# Designing a minibinder against a Bacteroidota shikimate kinase

This site on shikimate kinase mixes methionines, aliphatic side chains and aromatic rings with arginines and lysines. A binder has to cover the nonpolar surface without leaving nearby charges stranded away from water. The structures and outcomes that follow come from a structural model, so they are plausible predictions that no experiment has checked.

Target sequence: MSKNIFLVGFMGCGKTTIGSLLAQKLNYNFIDTDEEIEKQGQLSIIDLFKEKGEQSFREHETEILQQILINENSAVIATGGGMPCFYENMEKMLREGFVIYLKCTPEEIAKRVAGKNSRPLLNTSDNIIGHIQKMLSLRENIYSKAHFITDASGRQTQEVLNNIYDWWQKQKI

Starting binder, 81 residues: MDAEKLLKQLKKASDPEEILLIMVVIDDLDNYEDVKKVAGKNKGEFKKQIEFFGAILEAYKKRGNPDYEYYYKIYKKYILN

Structure prediction before any mutation:
Amino acid sequence: MSKNIFLVGFMGCGKTTIGSLLAQKLNYNFIDTDEEIEKQGQLSIIDLFKEKGEQSFREHETEILQQILINENSAVIATGGGMPCFYENMEKMLREGFVIYLKCTPEEIAKRVAGKNSRPLLNTSDNIIGHIQKMLSLRENIYSKAHFITDASGRQTQEVLNNIYDWWQKQKI
Amino acid sequence: MDAEKLLKQLKKASDPEEILLIMVVIDDLDNYEDVKKVAGKNKGEFKKQIEFFGAILEAYKKRGNPDYEYYYKIYKKYILN
Repeated sequence: MSKNIFLVGFMGCGKTTIGSLLAQKLNYNFIDTDEEIEKQGQLSIIDLFKEKGEQSFREHETEILQQILINENSAVIATGGGMPCFYENMEKMLREGFVIYLKCTPEEIAKRVAGKNSRPLLNTSDNIIGHIQKMLSLRENIYSKAHFITDASGRQTQEVLNNIYDWWQKQKI
Repeated sequence: MDAEKLLKQLKKASDPEEILLIMVVIDDLDNYEDVKKVAGKNKGEFKKQIEFFGAILEAYKKRGNPDYEYYYKIYKKYILN
């Protein structure tokens, strides 16, 4: 009996990269909710925000979730960073599938956004890290409700994927 | 970090929080003028991203986000052209 797998977490924690690789490994469909919103609305998220506001965007996120729950039973879903935090989305995902939180430290998120491959933290100011901490603190309580929390900070993509896969295998039965 | 790389990351971002964070990075690294110079060759895409930044700030203002004034100071640098 298969269940959908929802990846939650802050931007930069690898939801799309890990999600697509996990879907490939499981022979599951891969769905990115931001892409689905844009496809169905025929508007970029930018244009949706500008023309119809944040509430409309968050409503579209909820509508996409409902469509996934109706139409899919073997998909890995990369959710937008805010999607779990609005309406009853997290509750629905927890009830209807497996939810995995890809957790990153503020320092790791800063490094990934800055794109630096040398001296990264020497040039990353406490101001950037502090802002990430604030942004994350608004969402951490929701993300932490996930069935499985795995640390993506400073780890290779394959290691994170293996941790998820090992956990998932224990859920089969 | 070179201005072209930051502009490329900005163009790829669709998550509102990603846009905000990239703008903070540009401001903190004092790369604003270099990004503007590079963007001048691709003016339409950069302007679109700044408009998105503005729309996100309006949403933050409506929700009473305590960091609105901080982001608005950054935003003003881009709309003063």

The starting binder laid helix 2 against target M11, I128, I132 and M135, and helix 4 against target I46, F49 and K50. Each step mutated the current lead, initially this design, and was compared with it.

## Helix 2 and its neighbors

The first step, L21→Y in helix 2, reduced predicted binding. The leucine had rested against target M11 and I132, whereas the tyrosine variant could not be placed reliably on the target. A rigid ring with a polar tip was probably a poor fit for this nonpolar space.

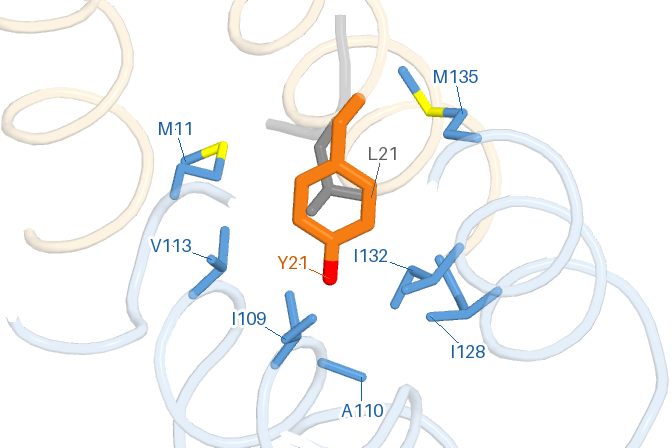
L21→Y near target M11, I132 and M135, with the old side chain in gray, the new one in orange and target residues in blue. In every panel, a dashed line is a polar contact in that particular model; the discussion ignores those that don't recur across predictions.

E17→M, also in helix 2, improved predicted binding and became the current lead. The glutamate had formed salt bridges with target R58 and R139 while lying against M135 and R139. Methionine gave up the charge pairing, kept the packing and also reached target F10 and L138. Its flexible, nonpolar chain apparently suited these surroundings better than a carboxylate, which is costly to bury.

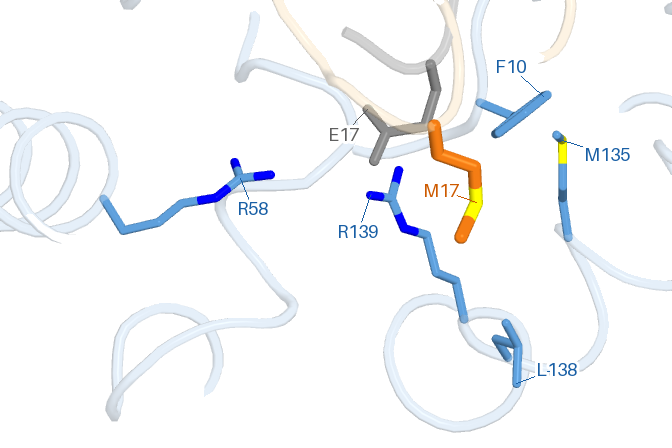
E17→M with target F10, R58, M135, L138 and R139.

Y71→F in helix 5 was computed to be unfavorable. Without its hydroxyl, the ring moved from target H131 to M135, and binder V24 also lost touch with H131. The tyrosine may have helped hold the packing around that histidine together.

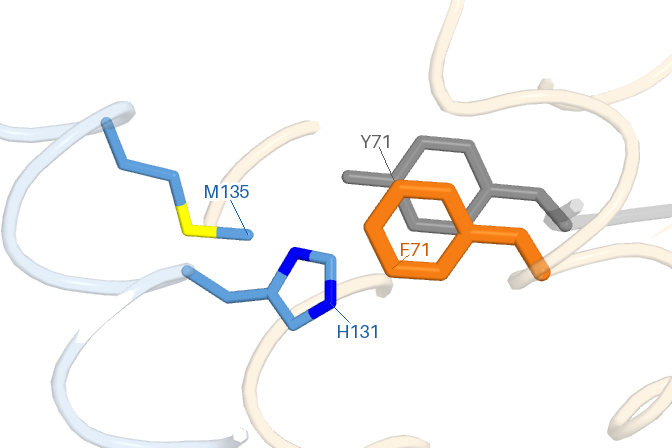
Y71→F with target H131 and M135.

Predicted affinity was much lower with E18→R in helix 2. The glutamate had lain against target M11, and the arginine variant had no dependable binding pose. Extra length or reversed charge could have been responsible, but the contacts could not say which.

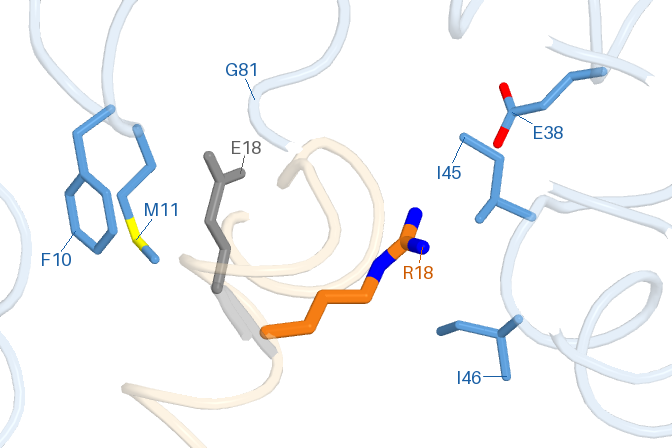
E18→R with target F10, M11, E38, I45 and I46.

N31→F in helix 3 was computed to be favorable and was carried forward. The asparagine had made no lasting contact, while phenylalanine packed against target R119. An aromatic face can lie along an arginine's aliphatic stem or its charged group, which may explain the gain.

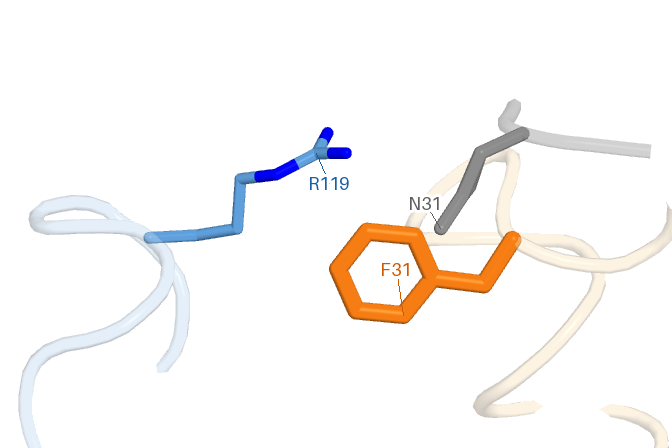
N31→F with target R119.

## The D15 loop and the surrounding helices

K12→R + D15→T sharply reduced predicted binding. In helix 1, binder K12 had only grazed target T16, and arginine found no stable partner. Binder D15, in the following loop, had formed salt bridges with target R58 and R139 and a hydrogen bond to the G82 backbone; threonine merely brushed target D34. Binder L6, S14 and M17 also lost packing, although Y71 gained a hydrogen bond to target H131. Leaving the arginines without the aspartate was the likeliest cause, but neither mutation was tested alone.

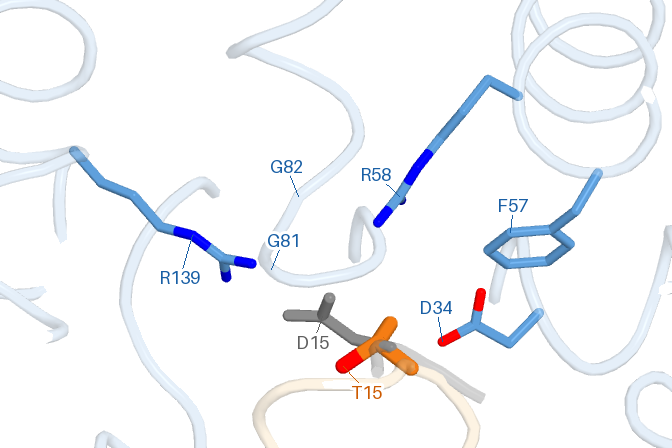
D15→T with target D34, R58, G82 and R139.

V24→L + F52→N was also computed to be strongly unfavorable. In helix 2, leucine kept valine's contact with target H131 and added I128. In helix 4, the phenylalanine had packed against target I46 and F49, which the small, polar asparagine hardly reached. Binder L29 and Y71 gained packing, but S14 lost its own, and D28 lost hydrogen bonds to target S125 and N127. Uncovering the hydrophobic patch plausibly did the damage, though the leucine could have contributed.

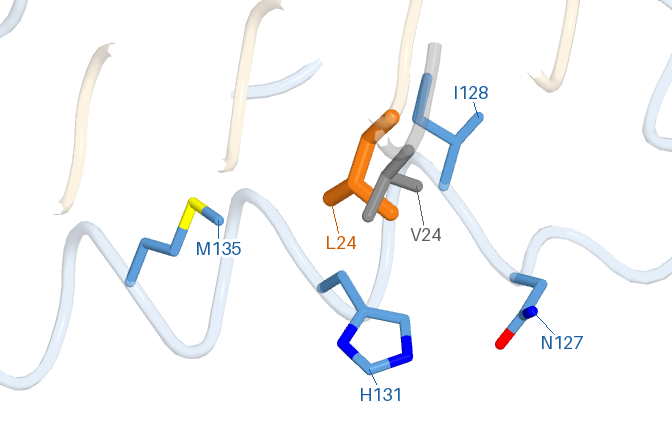
V24→L with target N127, I128, H131 and M135.

With V24→I + D28→N, both in helix 2, predicted affinity was lower. Isoleucine likewise added target I128 to the H131 contact. The aspartate had hydrogen-bonded to target S125 and N127 and lain against I128, whereas the neutral asparagine packed against L121 instead. Binder Q9 and Y70 lost hydrogen bonds, and Y71 lost its packing on target H131. Both variants with a larger residue 24 had now lost the bonds made by residue 28, so crowding was as possible an explanation as the missing charge.

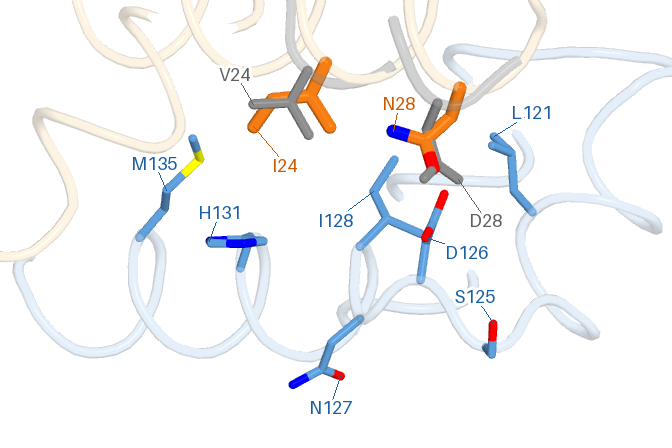
V24→I + D28→N with target L121, S125, N127, I128 and H131.

Y32→K in helix 3 left predicted binding unchanged, and the current lead was kept. Neither side chain engaged the target consistently, which probably explains why a charge could replace a ring here.

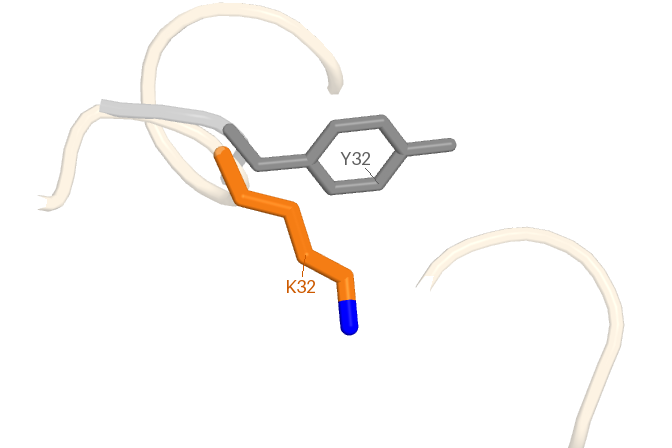
Y32→K, with no target residue near enough to be drawn.

I19→V + M23→Y in helix 2 gave higher predicted affinity and became the current lead. Neither position made a persistent target contact before or after, and binder D15 lost its hydrogen bond to the target G82 backbone. The contacts therefore did not explain the gain. Altered packing within the binder was one possibility, and neither mutation could be credited separately.

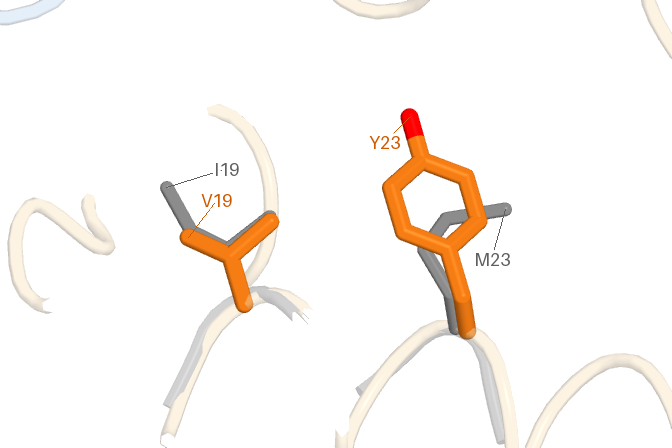
I19→V + M23→Y, with no target residue within drawing range.

Predicted binding was greatly reduced by I22→A + E51→D. In helix 2, the isoleucine had packed against target M11, which alanine no longer reached. In helix 4, aspartate preserved glutamate's packing and salt bridge with target K50. This pointed to the lost cover over M11, although the pairing left that an inference.

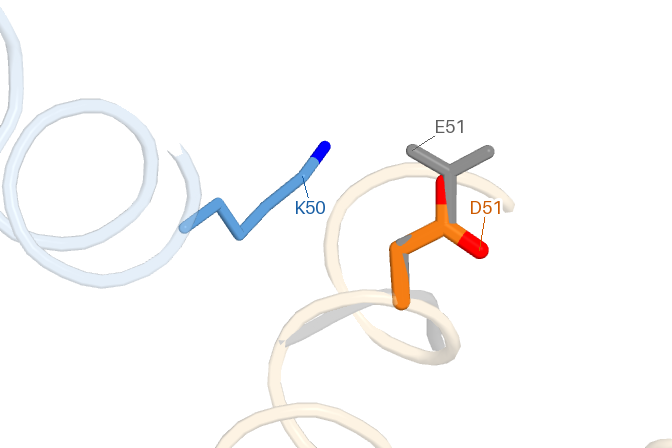
E51→D with target K50.

## Helices 1, 4 and 5 and the start of helix 2

Y70→F in helix 5 was computed to be neutral and was not adopted. The hydrogen bond to target N127 disappeared, while the ring stayed against H131. Unlike the hydroxyl of binder Y71, this one seemed dispensable.

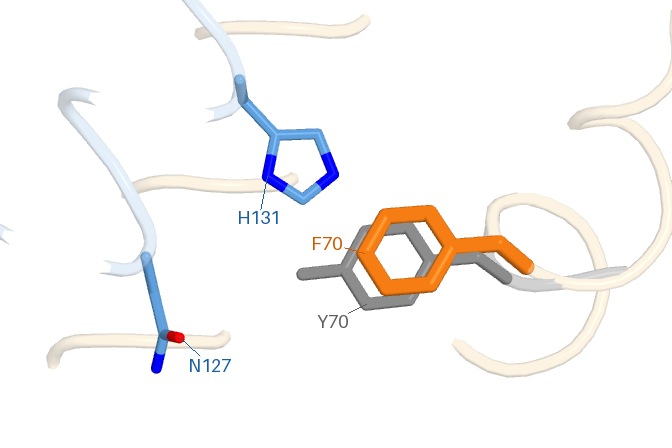
Y70→F with target N127 and H131.

Predicted affinity stayed about the same with K48→V in helix 4, so lysine was retained. Both side chains only skimmed target I46, D47 and K50, suggesting that the position contributed little. Elsewhere, binder D2 gained packing against target N117 and a hydrogen bond to the S118 backbone, without evident benefit.

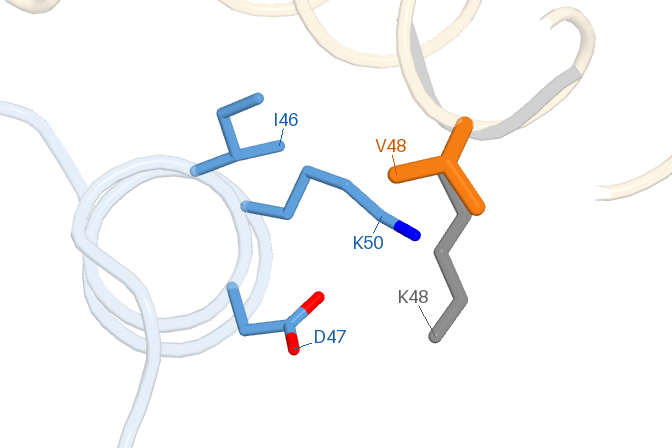
K48→V with target I46, D47 and K50.

K5→A in helix 1 also left predicted binding unchanged and was set aside. The lysine had hydrogen-bonded to the target R112 backbone and lain against G115; alanine did neither. The same new contacts from binder D2 appeared, so either they compensated or the lysine had added little.

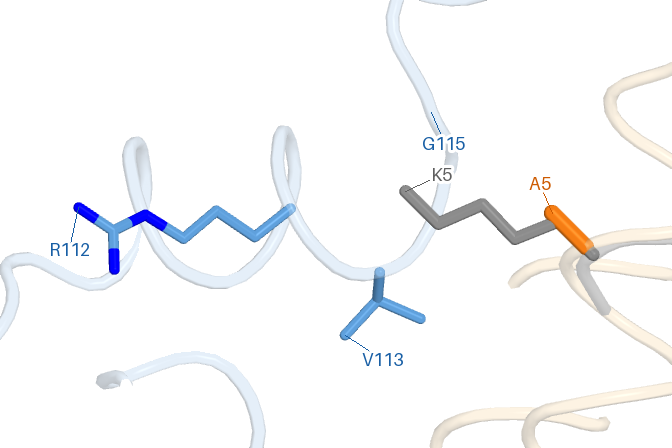
K5→A with target R112, V113 and G115.

E51→R in helix 4 made no appreciable difference to predicted affinity, and the current lead stood. Packing against target K50 persisted, but the salt bridge gave way to neighboring positive charges. Water may have screened this pair. That tolerance also made I22→A the likelier cause of the earlier loss with I22→A + E51→D.

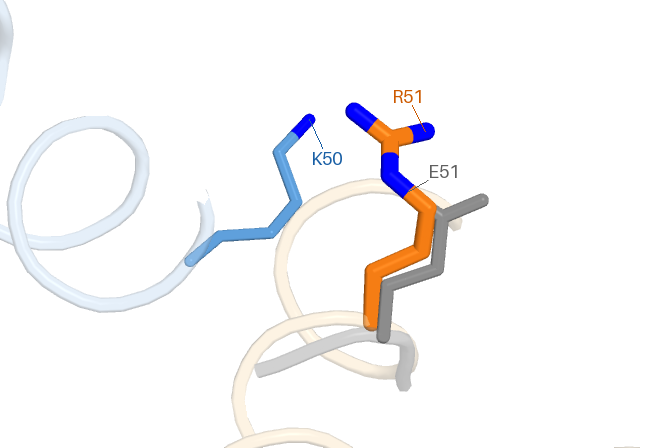
E51→R with target K50.

Predicted binding was likewise unchanged by R63→S in helix 4, which was not carried forward. The arginine had formed a salt bridge with target E54, and serine made no regular contact. Exposed ion pairs often barely repay the water and freedom of movement they give up, as may have been true here.

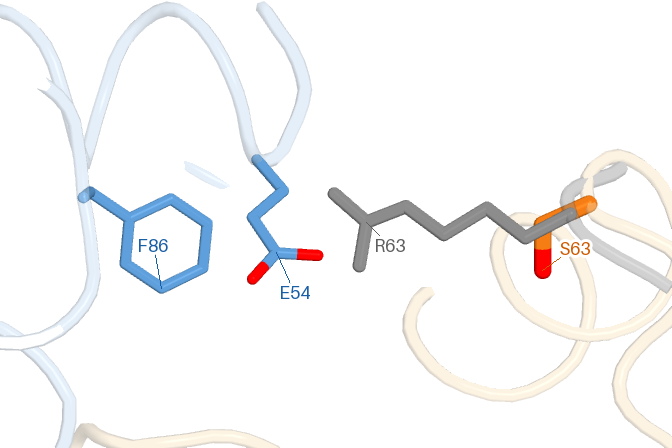
R63→S with target E54 and F86.

P16→N, at the start of helix 2, was computed to be highly unfavorable. The proline had packed against target F49, and the asparagine variant yielded no trustworthy pose. Proline offers a nonpolar ring and restrains the backbone, and losing either property could have mattered.

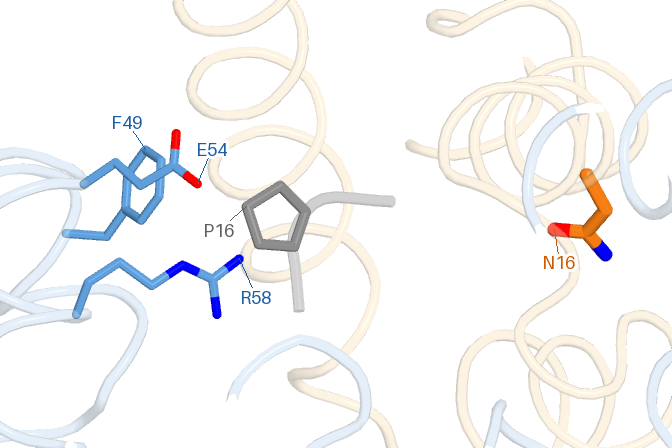
P16→N laid onto the earlier design's pose, with target F49, E54 and R58.

## The whole interface

The best design carried E17→M, I19→V, M23→Y and N31→F. Its predicted affinity was much higher than that of the starting binder, and its interface was modelled with confidence.

Final binder: MDAEKLLKQLKKASDPMEVLLIYVVIDDLDFYEDVKKVAGKNKGEFKKQIEFFGAILEAYKKRGNPDYEYYYKIYKKYILN

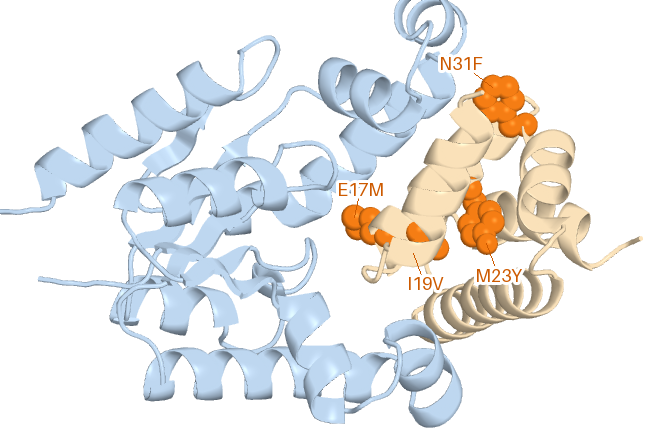
The final complex, with the target in pale blue, the binder in pale orange and the side chains that differ from the start as orange spheres.

The predictions favored nonpolar cover over target F10, M11, I132 and M135, supplied by methionine at binder position 17, leucine at 21 and probably isoleucine at 22. Target F49 appeared to want proline at 16 and, together with I46, a large hydrophobic residue at 52. Tyrosine was preferred at 71, beside target H131. Phenylalanine at 31 also helped, although its contact with target R119 was not among those seen in the final model. The V19 and Y23 pair was favored for reasons the contacts did not reveal.

Among charged residues, the predictions supported keeping aspartate at binder position 15 against target R58 and R139 and, more tentatively, aspartate at 28 alongside valine at 24, though these were only changed in paired mutations. Positions 5, 32, 48, 51, 63 and 70 each tolerated a substitution. The changes to avoid were tyrosine at 21, arginine at 18, asparagine at 16, phenylalanine at 71 and, probably, small or polar residues at 22 and 52.